The starting design is an 82-residue helical minibinder, modelled against a polyketide cyclase from Actinomycetes.

Target: MRVNNVHSRVFTVDSLEQVGALIDSLAGDNDRLWPRQNWPAMRFDRPLAVGASGGHGPIRYDVAEYQPGRRVRFAFTRPTGLHGYHEWAARPVAGGYELRHRLVANTTGWPVLSWPLIWRPMHDALIEDALDKAVATLGCGEPRSSWSGYVRMLRRAASLRGRP

Starting binder: MSFEELLRNDPEIEALAREFARRGPTQEEAARYLRERFGLTEEEAPLLMIRISAYFREKSGDDPGGEAERFLERLMRIREER

Predicted complex (target, then binder):
Amino acid sequence: MRVNNVHSRVFTVDSLEQVGALIDSLAGDNDRLWPRQNWPAMRFDRPLAVGASGGHGPIRYDVAEYQPGRRVRFAFTRPTGLHGYHEWAARPVAGGYELRHRLVANTTGWPVLSWPLIWRPMHDALIEDALDKAVATLGCGEPRSSWSGYVRMLRRAASLRGRP
Amino acid sequence: MSFEELLRNDPEIEALAREFARRGPTQEEAARYLRERFGLTEEEAPLLMIRISAYFREKSGDDPGGEAERFLERLMRIREER
């Protein structure tokens, strides 16, 4: 089954470098994009560079392409049956600078159902939280993230943190 | 057929899994379909949908460590505590 999932925000900031710096911060000590306060942290076995191996939680991937300040592409290695990549990219657009996340994949096996029914709702919530973190970091734009009741239920089952 | 019987009815779960794989519904569409077809509550339909979503994983062995099973068990415990 084919997947093409896209999330983006446009930032009215002075330069592409401000947006691109968020991409470069991924998985670092001061990650300014990945929403690790509410979601499993993105981590790699070495600093962000082509060939680094890692992921977040049960979702594993390698850094396949990296243009500092512009784009990073992560090629999935787990779960089995998820064939493709996800990426962050920054580019100039009318009215500012776009930060975009794309997930492009083909699913086989259990991801054929688990992606649309479980993982996509969680993924959409995670990425919208990342874009809200970017809003807060850059000091411009409006937060948009709002977890559905279904996502709240899944998060409780997945994390079993302490008390809400 | 009751919700509890549906959860244990492997032939029905397989039939639903095959139908959903063919149709490709969103999570909301799948939940609505299950509520309408089986008369399930707003709380029951998501749980059945999650059971259905794990079906091919159980047959293929693609979930090492049983994460999908533990996930469903946690959801059932949360429901029982209400």

The binder lies across two helical stretches of the target. From its fourth helix, I50, S53, F56 and R57 cover the target's greasy W110, L113, L117 and I118, while binder Q27, P46 and M49 gather around target Y150. From the fifth helix, F71, R74, L75 and I78 rest along the target's M153 to A158.

Every structure here is computed, and every gain, loss or tie is an estimate rather than a measurement. Swaps are always in the binder, and each design is compared with its parent, the best design so far.

## Design 1: P25E/P64L/R74P

What happens when P25E and P64L replace two loop prolines and R74P puts one in the fifth helix?

Result: Predicted affinity decreases. Binder L64 finds target W110, but P74 loses the arginine's hydrogen bond to the backbone of target A157, and neighbouring F71, L75 and I78 give up contacts too. Proline may distort the helix, though the swaps are not separated.

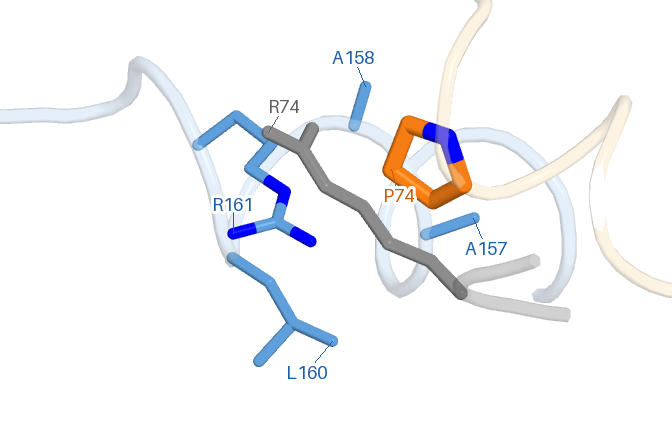
R74P near target A157, A158, L160 and R161, with the old side chain gray, the new one orange and target residues blue. In every panel, a dashed line is a polar contact in that particular model; the discussion ignores those that don't recur across predictions.

## Design 2: R35M/F56M

How does the binder fare with methionines in helices three and four, R35M/F56M?

Result: Computed binding goes down sharply. Position 35 stays clear of the target either way. Binder F56 lay against target W110 and L113, whereas M56 finds no lasting partner. The whole binder shifts, and its Q27 and M49 leave target Y150.

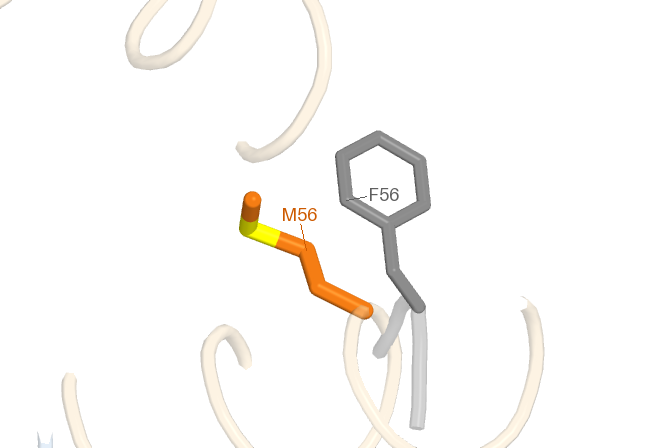
F56M, with the old binder laid onto the new pose and no target residue close enough to draw.

## Design 3: Q27R

What does Q27R, in the third helix, do alone?

Result: It is predicted to be very harmful. The glutamine nestled against target L117, P121 and Y150; with arginine, the binder cannot be placed reliably. A longer, charged side chain may be hard to accommodate in this parent.

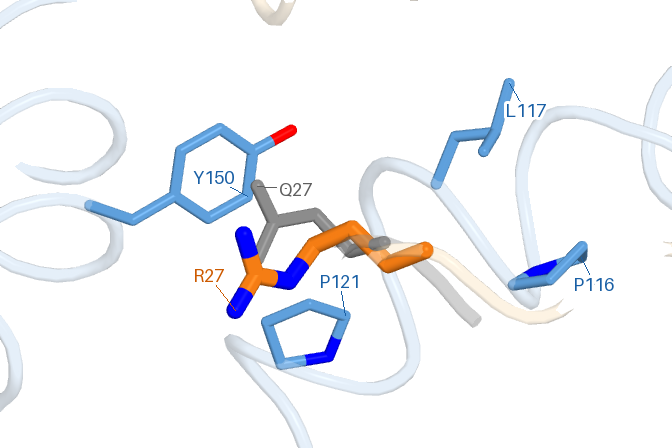
Q27R beside target P116, L117, P121 and Y150.

## Design 4: Q27R/R57M/L75A

And if Q27R comes with R57M and L75A?

Result: Predicted affinity falls steeply. In the parent, binder R57 leans on target W110, and binder L75 on target M153 and A157. The new complex is too uncertain to show what replaces those contacts.

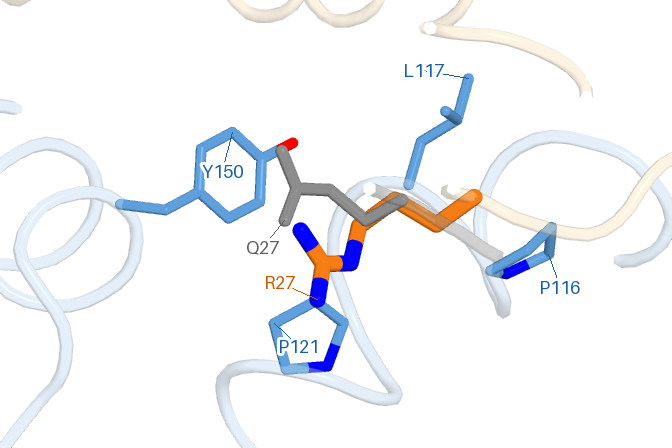
Q27R with target P116, L117, P121 and Y150.

## Design 5: P46L/P64D/I78M

What comes of P46L and I78M at the interface, plus P64D in a loop?

Result: The combination is predicted to be harmful. Binder D64 gains a salt bridge to target R78 and hydrogen bonds to target T80. Binder L46 adds target M153, and M78 stays on target R156. However, binder S53 slips off target L117 and I118, so the polar gains at the edge may come at the expense of central packing.

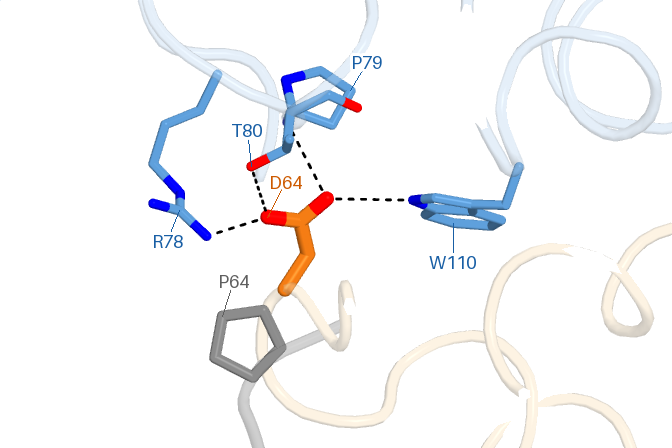
P64D near target R78, P79, T80 and W110.

## Design 6: R74M

How does R74M fare as a single swap?

Result: Computed binding goes down. Methionine still touches target A157 and reaches L160 and R161, but its side chain cannot donate the hydrogen bond that arginine made to the A157 backbone. Proline lost the same bond, which suggests it is worth more than extra nonpolar contact.

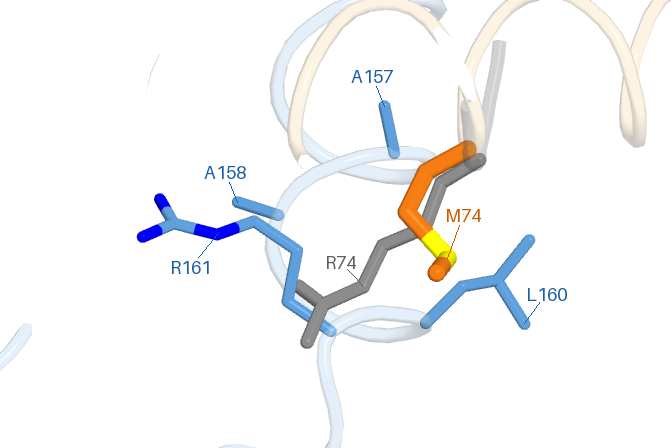
R74M beside target A157, A158, L160 and R161.

## Design 7: L75Q/I78K

What if the fifth helix turns more polar with L75Q/I78K?

Result: A large drop in affinity is predicted, and no dependable complex emerges. Binder L75 covered target M153 and A157, and I78 lay along target R156. Glutamine may suit that nonpolar patch poorly, and lysine could repel the arginine.

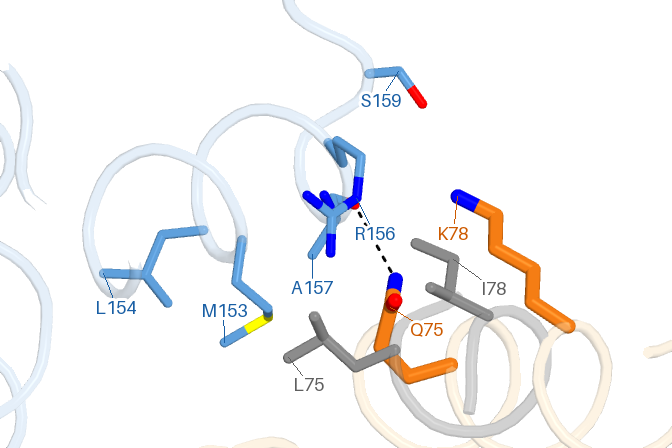
L75Q and I78K with target M153, L154, R156, A157 and S159.

## Design 8: Q27R/L75Y

What happens when Q27R is paired with an aromatic ring, L75Y?

Result: The pair is predicted to be strongly harmful, leaving the binder's position unresolved. Tyrosine might crowd target M153 and A157, but Q27R alone had a similar effect, so the ring's role is unknown.

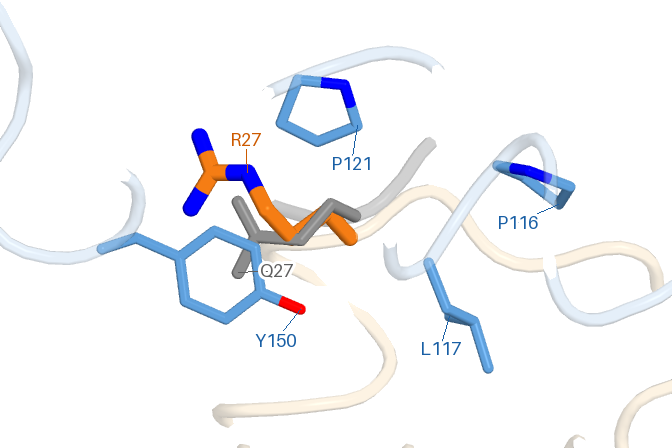
Q27R near target P116, L117, P121 and Y150.

## Design 9: Q27N

Does shortening the glutamine by one carbon, Q27N, make a difference?

Result: Predicted affinity decreases greatly, again without a trustworthy placement. Asparagine keeps the amide but may not reach target L117, P121 and Y150. This parent seems sensitive to changes in either direction at position 27.

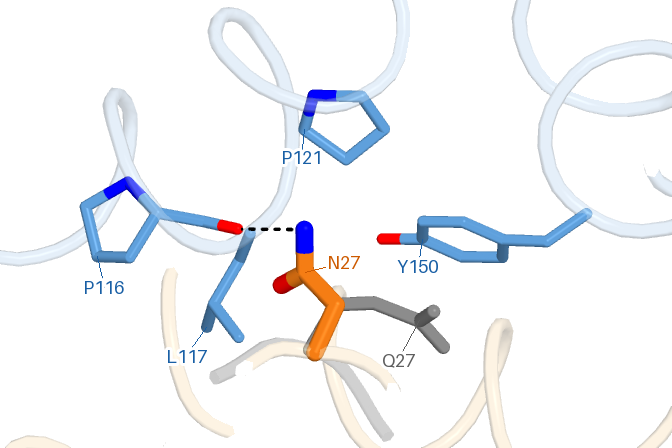
Q27N beside target P116, L117, P121 and Y150.

## Design 10: Q27R/S53V/L75A

What about Q27R and L75A together with S53V, in the fourth helix?

Result: Predicted affinity increases, and this design becomes the parent. Binder V53 keeps serine's contacts with target L113, L117 and I118 and adds S114. Binder R27 lies against target P121 and Y150, while A75 only grazes M153 and A157. Elsewhere, binder I50 gains target M153, and binder E81 forms a salt bridge with target R156.

Valine is a plausible driver, since it replaces a hydroxyl with nonpolar bulk in a greasy site, and the other swaps both appeared in the much poorer design 4. That design also carried R57M, however, so S53V is not isolated.

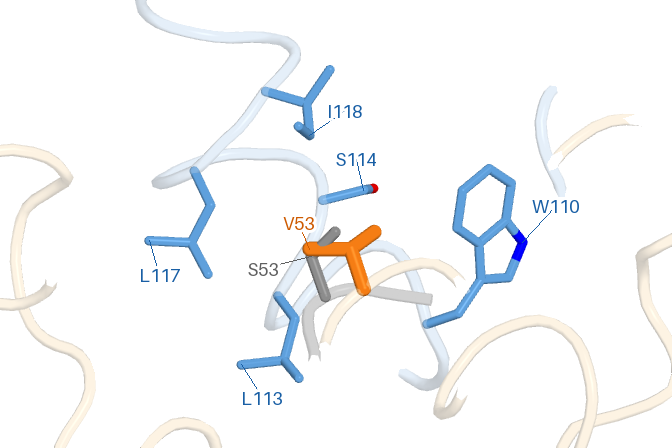
S53V among target W110, L113, S114, L117 and I118.

## Design 11: I50V

How much does one carbon matter in I50V?

Result: Computed binding goes down a long way. In the new parent, binder I50 sits against target M153 and L154; with valine, the docking becomes uncertain. The shorter side chain probably leaves this hydrophobic spot underfilled.

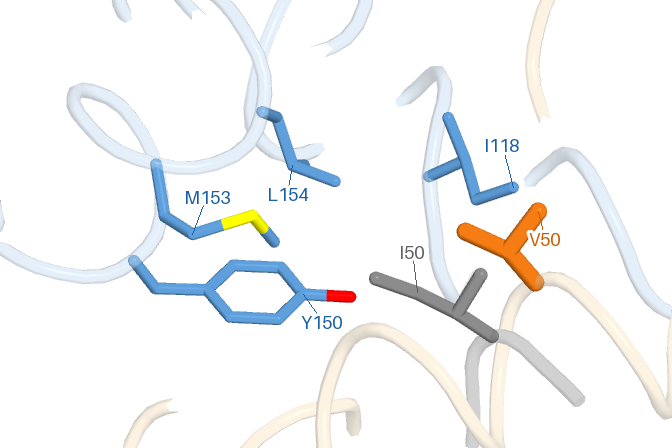
I50V near target I118, Y150, M153 and L154.

## Design 12: L48V

What does a similar trim do nearby, with L48V?

Result: The swap is predicted to be helpful and is carried forward. Neither leucine nor valine makes lasting contact with the target, so the contacts do not explain the gain. An effect on the binder's own packing is possible.

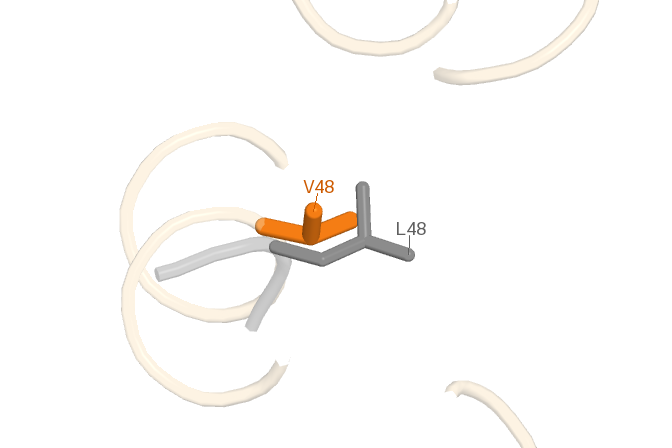
L48V, with no target residue close enough to draw.

## Design 13: R79I

What follows from R79I, near the end of the fifth helix?

Result: Predicted affinity goes down. The arginine had no regular partner on the target, and isoleucine reaches target M153. That new contact does not account for the loss; perhaps arginine better suits the binder's own surface.

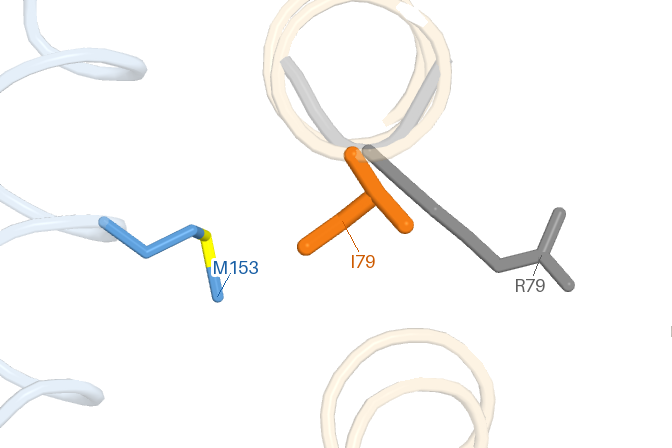
R79I beside target M153.

## Design 14: P11R/G24F/I50L

How do P11R in the second helix, G24F in a loop and I50L fare together?

Result: They are predicted to be very harmful. Position 11 remains off the interface, and binder F24 settles against target M1 and V112. Binder L50 keeps target M153 but trades L154 for I118. As with I50V, the side chain's shape may matter, although losing a flexible loop glycine could also be costly.

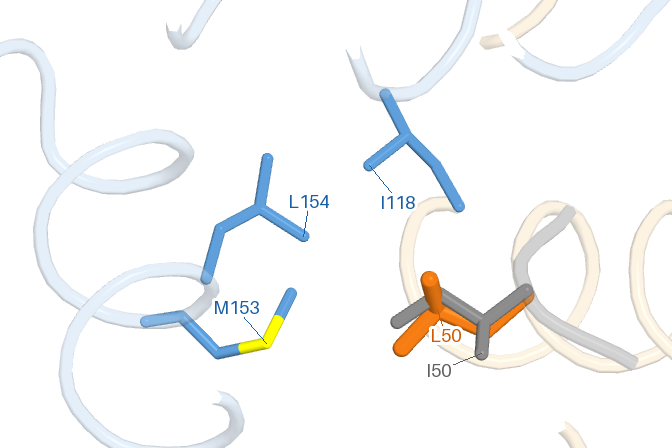
I50L with target I118, M153 and L154.

## Design 15: P11R/F56M

What if P11R is paired with F56M?

Result: Computed binding goes up, and both swaps join the parent. Binder M56 holds on to target W110 and L113, giving up only G109, and binder M49 regains target L117. R11 stays away from the target, though removing a proline might steady its helix.

Neither swap can be credited alone. Methionine lost this patch in design 2, so its fit appears to depend on the surrounding sequence.

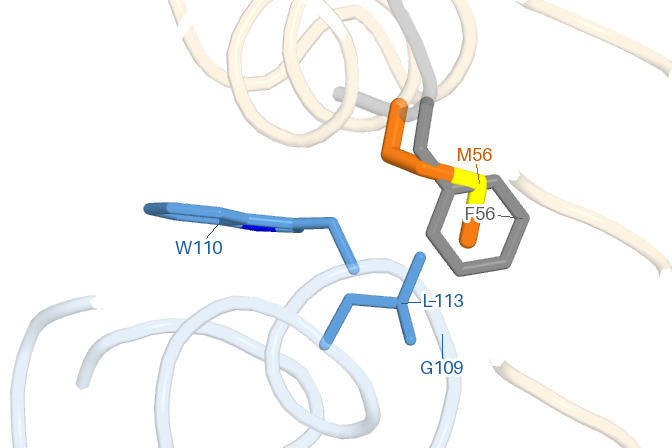
F56M near target G109, W110 and L113.

## Design 16: F20H/R74M

What is the effect of F20H, in the second helix, combined with R74M?

Result: Predicted affinity decreases sharply, with no reliable binding arrangement. Binder F20 rested on target L113, which probably suits polar histidine less well. R74M again removes the hydrogen bond donor for the backbone of target A157.

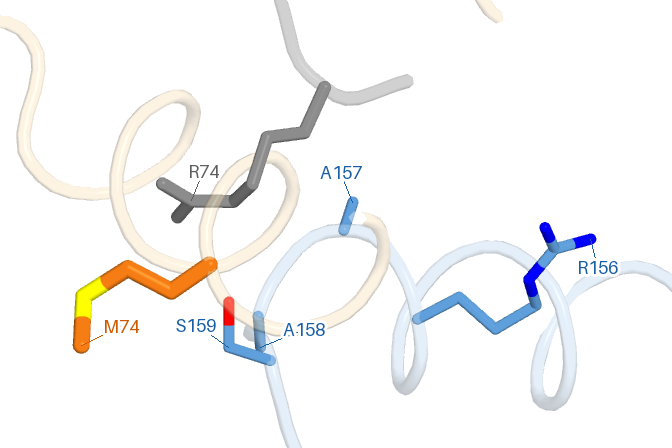
R74M, with the variant laid onto the earlier design's pose, beside target R156, A157, A158 and S159.

## What this target wants

The best overall is design 15, carrying P11R/Q27R/L48V/S53V/F56M/L75A. It is predicted to bind far better than the start, with a confidently modelled interface.

Final binder: MSFEELLRNDREIEALAREFARRGPTREEAARYLRERFGLTEEEAPLVMIRIVAYMREKSGDDPGGEAERFLERAMRIREER

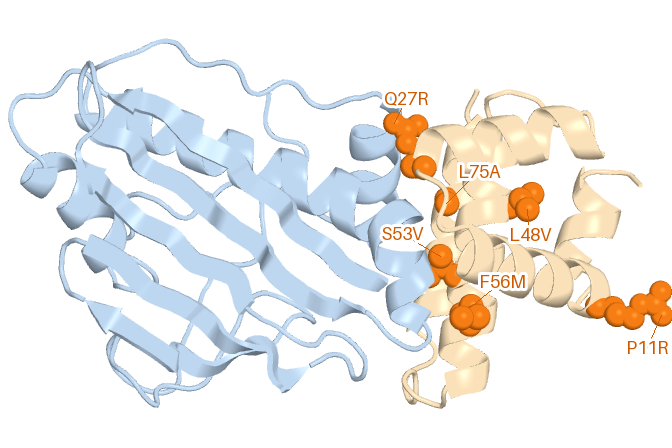
The final complex, with the target pale blue, the binder pale orange and side chains that differ from the start as orange spheres.

The predictions favor a closely fitted hydrophobic centre. Binder V53 sits among target W110, L113, L117 and I118, flanked by binder F20, M56 and R57. Position 50 prefers isoleucine against target M153 and L154. Binder P46, M49 and R27 surround target Y150, although arginine at 27 fares well only in designs that also carry V53 and A75.

Along the fifth helix, they favor nonpolar F71 and I78, room for a small residue at 75, and polar anchors: binder R74 donating to the backbone of target A157, and binder E81 pairing with target R156.

They argue against shortening I50, replacing R74 with a side chain that cannot hydrogen-bond, or making 75 and 78 polar together. Added contacts alone are a poor guide: designs that gain them at binder positions 24, 64 or 79 are all predicted to bind less well than their parents.